Scientist: What surface does this minibinder cover on its target, the SCP2 domain-containing protein from a Myxococcales bacterium?

Target sequence: MVRRNPTEEQQMTPAEVFTDRIAKAAAAAAGGPNAAVYQFNVTGDGGGEWIVNMGEGTVAEGTDEDAECTITVTAEDFLGMVTGEVAGPQLFMTGRLQVGGNMALAMQLGSLLR

Starting binder sequence: SYEKEVEELEKRIEAQNKAINELADLNKKTTDPEEKKVIQSEILAHLNALEELIKLKEAAEEKVAEEKQ

Computed backbone of the complex, before any changes:
Amino acid sequence: MVRRNPTEEQQMTPAEVFTDRIAKAAAAAAGGPNAAVYQFNVTGDGGGEWIVNMGEGTVAEGTDEDAECTITVTAEDFLGMVTGEVAGPQLFMTGRLQVGGNMALAMQLGSLLR
Amino acid sequence: SYEKEVEELEKRIEAQNKAINELADLNKKTTDPEEKKVIQSEILAHLNALEELIKLKEAAEEKVAEEKQ
């Protein structure tokens, strides 16, 4: 068991972030006003594809063609956002993070995970 | 009414989404570093405005929920 706050765990993989931290946040937010489905495409070593369903409060591996917000980012940059080493807006401005669909939904999810 | 406020905020949010997407596309097509700096500055301004609009909409939605009990 990690004794530190999970947001400070720099050894986590993207998969661990999705199955632990994001899954917990989604479950806690289930039934709230954000019911959107997010598709994450994490590229590079340790990457993968994840579906975050805020309405159901679930996280699963895979893709969803009907996702309202699609986020594409490298594993390194994804983890940097999670640890607070780099801001999502900065990554977006420089093209390192790509958002498909609704940017407002991306920002709402980012705010929830902070 | 708070419901009308939410509707107006949704319209402003959509306008910001559209502006941000157009600027992001323009930034991809731009090669001059000085032009890219200007575009990125504009993107940041729109992201900040969008963040504020989202907060206002969430507050208004909370008031709508309170009125409906």

Colleague: It covers a largely hydrophobic, helical patch. The binder's first helix lies against target Phe92, Met93 and Met103, and its second also reaches target Pro89, Ala104, Met107, Gln108 and Arg114. All structures and effects on binding here are computed, not measured. Each round makes replacements in the best binder so far, called the reference.

Scientist: Is asparagine 17 to isoleucine likely to harm binding?

Colleague: Yes, it is predicted to. Binder Asn17, in the first helix, only grazes target Asn102, Met103 and Ala104, yet with isoleucine the complex cannot be modelled reliably. A branched, nonpolar side chain may fit poorly there.

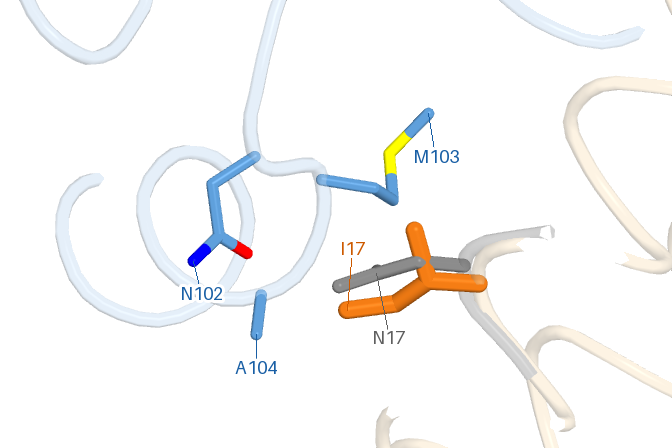
Asparagine 17 to isoleucine, with the old side chain gray, the new one orange and target Asn102, Met103 and Ala104 blue. Dashes in these pictures mark polar contacts in a single prediction; the description keeps to bonds found in a majority of the models.

Scientist: Does isoleucine 13 to methionine, with lysine 57 to arginine, improve affinity?

Colleague: Yes, predicted affinity improves, and both enter the reference. Binder Met13 brushes target Ala104 as isoleucine does, while Arg57 just reaches target Gln108, where lysine has no steady partner. Binder Glu51 loses its salt bridge to target Arg114. These contacts don't explain the gain, and neither replacement can be credited alone.

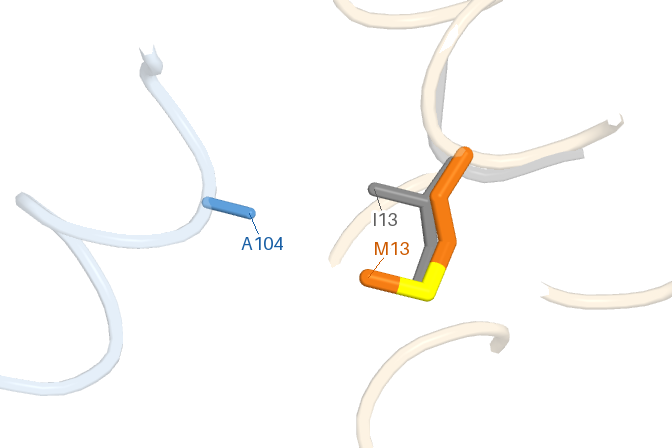
Isoleucine 13 to methionine, beside target Ala104.

Scientist: Verdict on leucine 44 to tyrosine with glutamate 51 to serine?

Colleague: Detrimental, by prediction. In the binder's second helix, Tyr44 keeps leucine's contact with target Met93, but Ser51 hardly reaches target Met107, which glutamate rests against. The shorter side chain may cost packing, though tyrosine could share the blame.

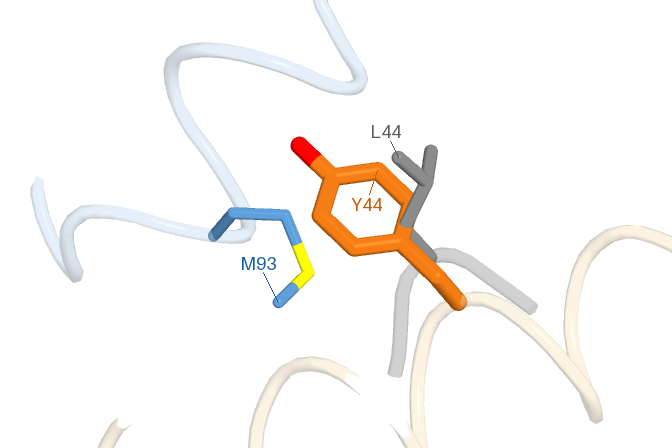
Leucine 44 to tyrosine, beside target Met93.

Scientist: Is isoleucine 20 to threonine, with arginine 57 to tryptophan, likely to be harmful?

Colleague: Yes, the prediction is worse. Binder Ile20 lies against target Phe92 and Met103, and the smaller, more polar threonine keeps only Phe92. Trp57 exchanges a light touch on target Gln108 for packing on target Pro33, and binder Asn17 settles against target Met103. Those additions apparently don't compensate.

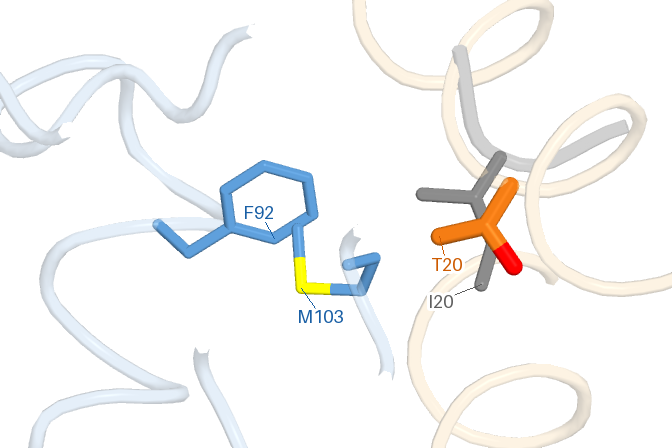
Isoleucine 20 to threonine, with target Phe92 and Met103.

Scientist: Can you tell me whether asparagine 21 to histidine improves affinity?

Colleague: Yes, predicted affinity improves greatly, and His21 joins the reference. Both side chains hydrogen-bond from the first helix to the backbone of target Gly101, in a loop. What is new is that binder Asn17 also bonds to that backbone, so histidine may help seat its neighbor against the loop.

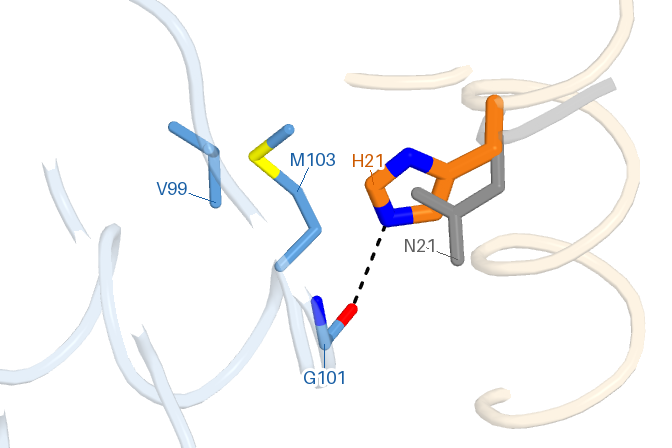
Asparagine 21 to histidine, with target Val99, Gly101 and Met103.

Scientist: Verdict on leucine 47 to glutamate with isoleucine 54 to threonine?

Colleague: Strongly detrimental, as computed. Binder Leu47 covers target Pro89 and Met103, and Ile54 covers target Ala104, Met107 and Gln108. The variant has no dependable placement. Bringing a charge and a hydroxyl onto this greasy surface is a plausible cause, but their effects can't be separated.

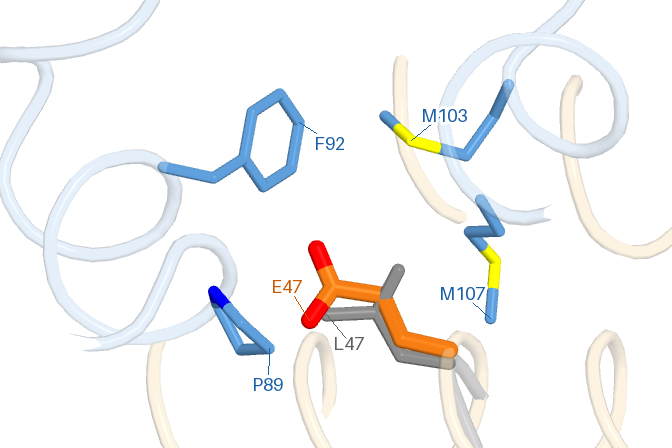
Leucine 47 to glutamate, overlaid on the reference pose, with target Pro89, Phe92, Met103 and Met107.

Scientist: Would glutamine 40 to leucine, with glutamate 51 to threonine, hurt binding?

Colleague: Yes, it is expected to. Binder Leu40 meets target Met93 as glutamine does, while Thr51 only skims target Met107. Binder His21 gains target Val99, but binder Ala24 and Ile43 leave target Phe92, and binder Asn27 loses its hydrogen bond to the target's Met93 backbone. The pair seems to loosen that end of the interface.

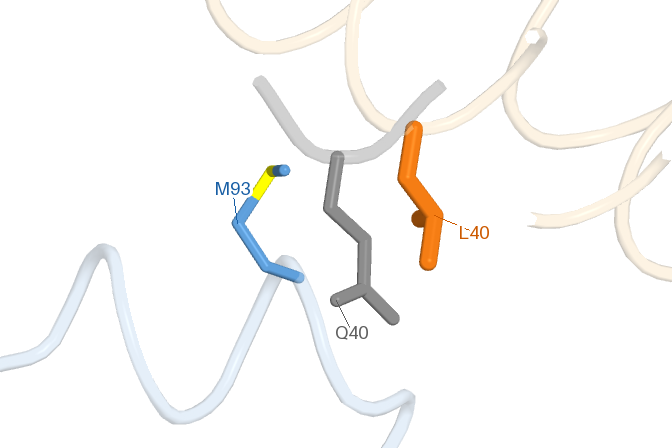
Glutamine 40 to leucine, beside target Met93.

Scientist: Does affinity improve with leucine 44 to lysine and leucine 50 to phenylalanine?

Colleague: No, predicted affinity drops sharply. Lys44 still meets target Met93, and Phe50 still meets target Met103, Ala104 and Met107. However, binder Asn17 loses its bond to target Gly101, binder Leu47 leaves target Met103, and binder Ile54 leaves target Gln108. Binder Asn17 and His21 gain packing on target Met103, and His21 on target Val99 too. The bulkier ring may shift the binder, although this round doesn't isolate it.

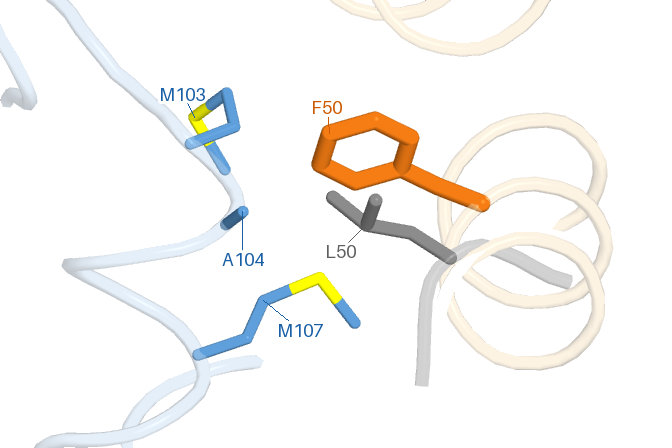
Leucine 50 to phenylalanine, with target Met103, Ala104 and Met107.

Scientist: Verdict on leucine 47 to threonine?

Colleague: Detrimental in the model. Leucine's packing on target Pro89 and Met103 gives way to a faint contact with target Met107. Threonine is probably too short to fill the same space.

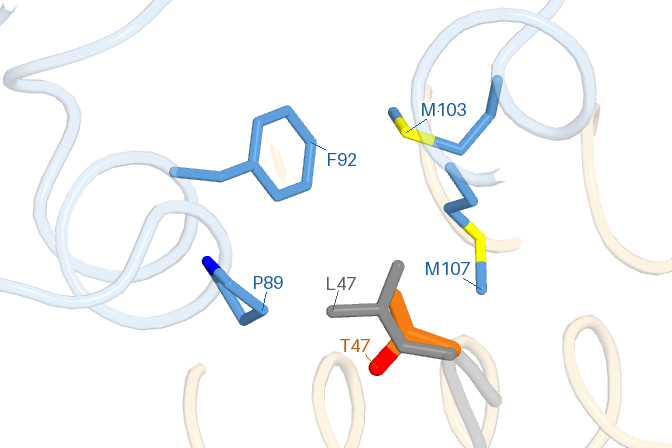
Leucine 47 to threonine, with target Pro89, Phe92, Met103 and Met107.

Scientist: Is isoleucine 20 to aspartate likely to harm binding?

Colleague: Yes, the predicted harm is large. Aspartate stays against target Phe92 but loses target Met103, as threonine does here. It also puts a carboxylate beside an aromatic face, where shedding water is presumably costly.

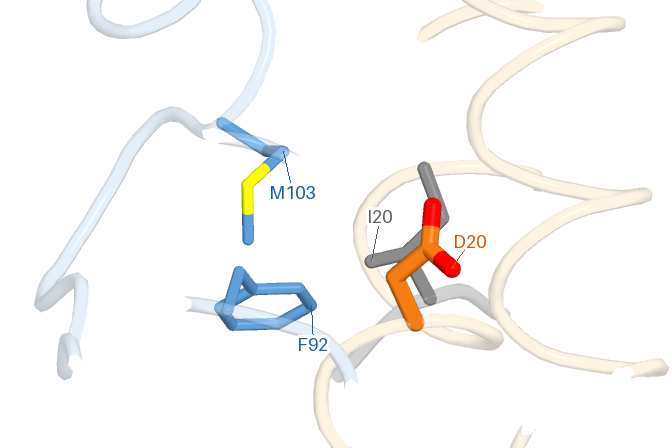
Isoleucine 20 to aspartate, with target Phe92 and Met103.

Scientist: Does asparagine 17 to phenylalanine raise affinity?

Colleague: No, computed affinity falls steeply. In the reference, Asn17 hydrogen-bonds to the backbone of target Gly101 and Met103. Phenylalanine offers bulk and no group to make those bonds, which may be why no trustworthy arrangement of the complex emerges.

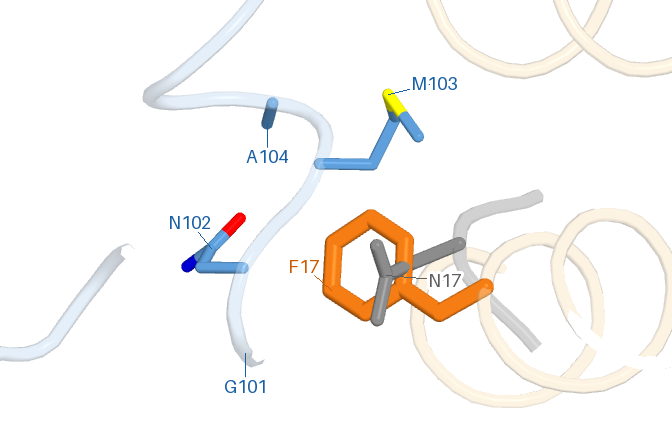
Asparagine 17 to phenylalanine, with target Gly101, Asn102, Met103 and Ala104.

Scientist: Verdict on alanine 24 to glutamate?

Colleague: Predicted to be detrimental. Either side chain rests on target Phe92 from the first helix, so the contacts alone don't explain it. A long, charged residue may suit that nonpolar spot less well than a methyl group.

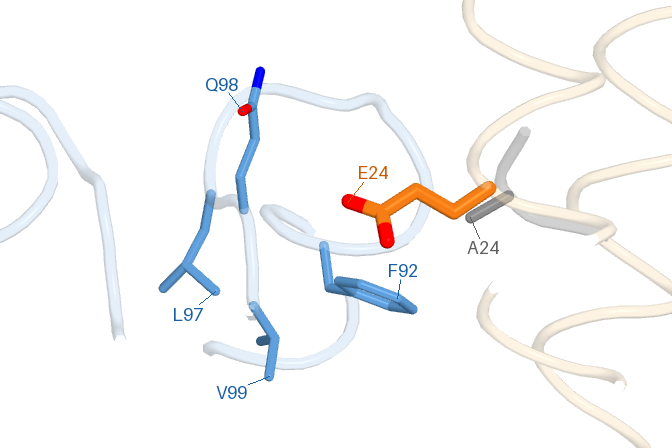
Alanine 24 to glutamate, with target Phe92, Leu97, Gln98 and Val99.

Scientist: Is harm likely from asparagine 17 to tyrosine with glutamate 61 to leucine?

Colleague: Yes, modelled binding is much weaker. Tyr17 leans on target Asn102 and Met103 in place of asparagine's backbone hydrogen bonds. Binder position 61 has no stable target contact either way. That points toward tyrosine as the cause without proving it.

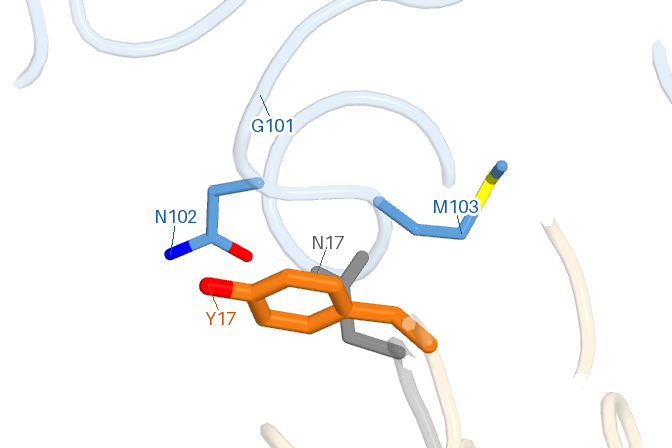
Asparagine 17 to tyrosine, with target Gly101, Asn102 and Met103.

Scientist: Can you say whether leucine 47 to valine improves affinity?

Colleague: Predicted affinity drops. Valine contacts target Met107 instead of Pro89 and Met103, and binder Ile43 loses target Met93. Since nonpolar valine suffers as well as threonine, leucine's reach and shape seem to matter beyond its hydrophobicity.

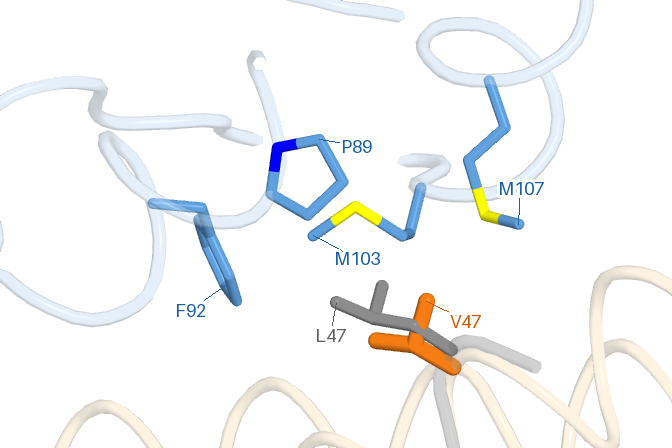
Leucine 47 to valine, with target Pro89, Phe92, Met103 and Met107.

Scientist: Verdict on asparagine 17 to glutamine?

Colleague: Detrimental, the prediction says. Glutamine keeps the amide and lies against target Met103, but its backbone partners are target Met103 and Ala104 instead of Gly101 and Met103. One extra methylene appears to carry the amide away from its more useful position.

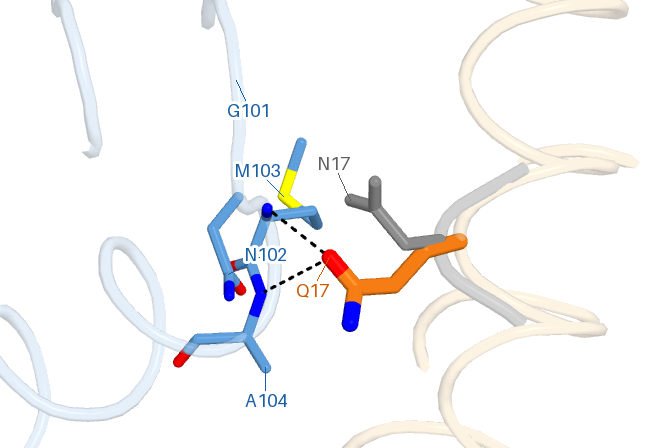
Asparagine 17 to glutamine, with target Gly101, Asn102, Met103 and Ala104.

Scientist: Is glutamate 58 to aspartate likely to harm binding?

Colleague: No, it is predicted to be neutral, and the reference keeps glutamate. Glu58, in the second helix, only brushes target Gln108, and the shorter aspartate makes no lasting contact. That touch probably contributes little.

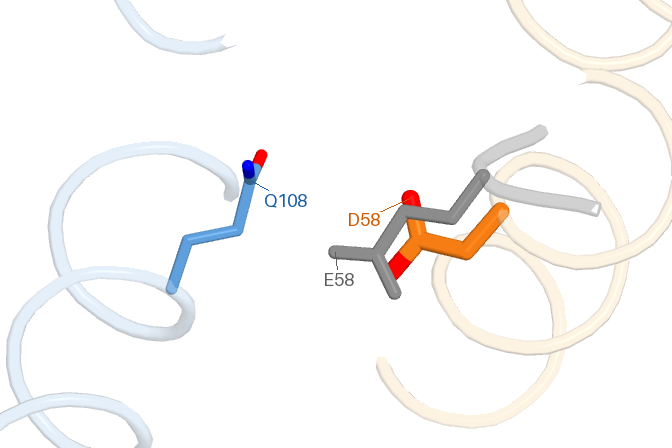
Glutamate 58 to aspartate, beside target Gln108.

Scientist: Does histidine 21 to methionine improve affinity?

Colleague: No, expected affinity drops. Methionine nestles against target Val99 and Met103 but gives up histidine's hydrogen bond to the target's Gly101 backbone. The added nonpolar contact apparently doesn't repay that loss.

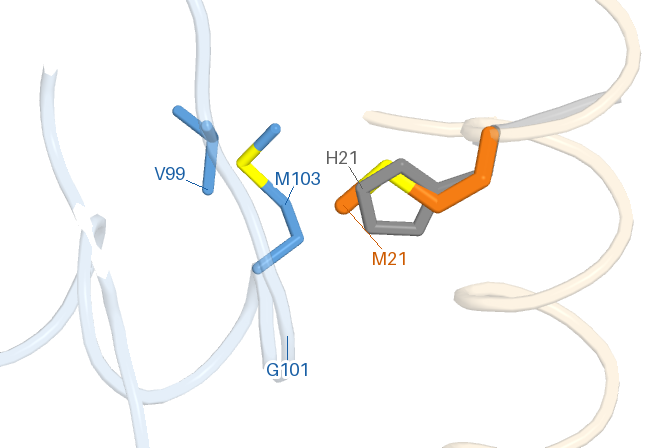
Histidine 21 to methionine, with target Val99, Gly101 and Met103.

Scientist: Which design comes out best overall?

Colleague: The one carrying isoleucine 13 to methionine, lysine 57 to arginine and asparagine 21 to histidine. It is predicted to bind far better than the start, with a confidently modelled interface.

Final sequence: SYEKEVEELEKRMEAQNKAIHELADLNKKTTDPEEKKVIQSEILAHLNALEELIKLREAAEEKVAEEKQ

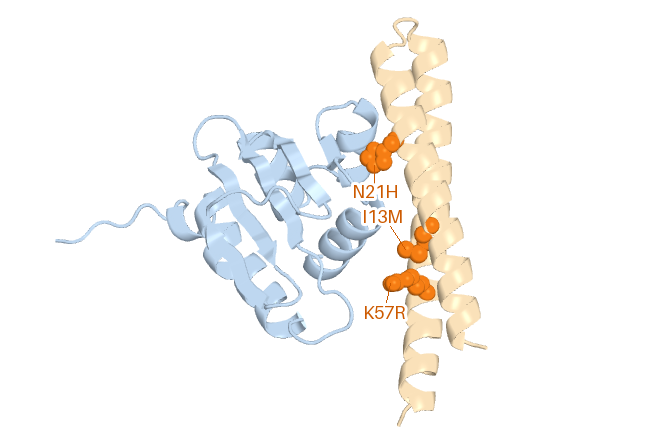
The whole final complex, with the target pale blue, the binder pale orange and side chains that differ from the start as orange spheres.

Scientist: So what does this target want from a binder?

Colleague: The predictions favor precise backbone hydrogen bonds beside closely fitted hydrophobic packing. Binder Asn17 and His21 supply the bonds, both to target Gly101 and Asn17 also to target Met103. At binder position 17, avoid nonpolar or aromatic residues, and even the longer amide. At 21, histidine does better than asparagine or methionine.

For packing, they favor binder Ile20 across target Phe92 and Met103, a small Ala24 against target Phe92, and Leu47 reaching target Pro89 and Met103. Avoid acidic side chains at these positions and shorter ones at 47. Binder Leu50 and Ile54 provide aliphatic cover for target Ala104 and Met107, binder Glu51 lies along Met107, and binder Gln40 and Leu44 meet target Met93. The predictions favor keeping those five too, though the evidence for them comes only from paired replacements.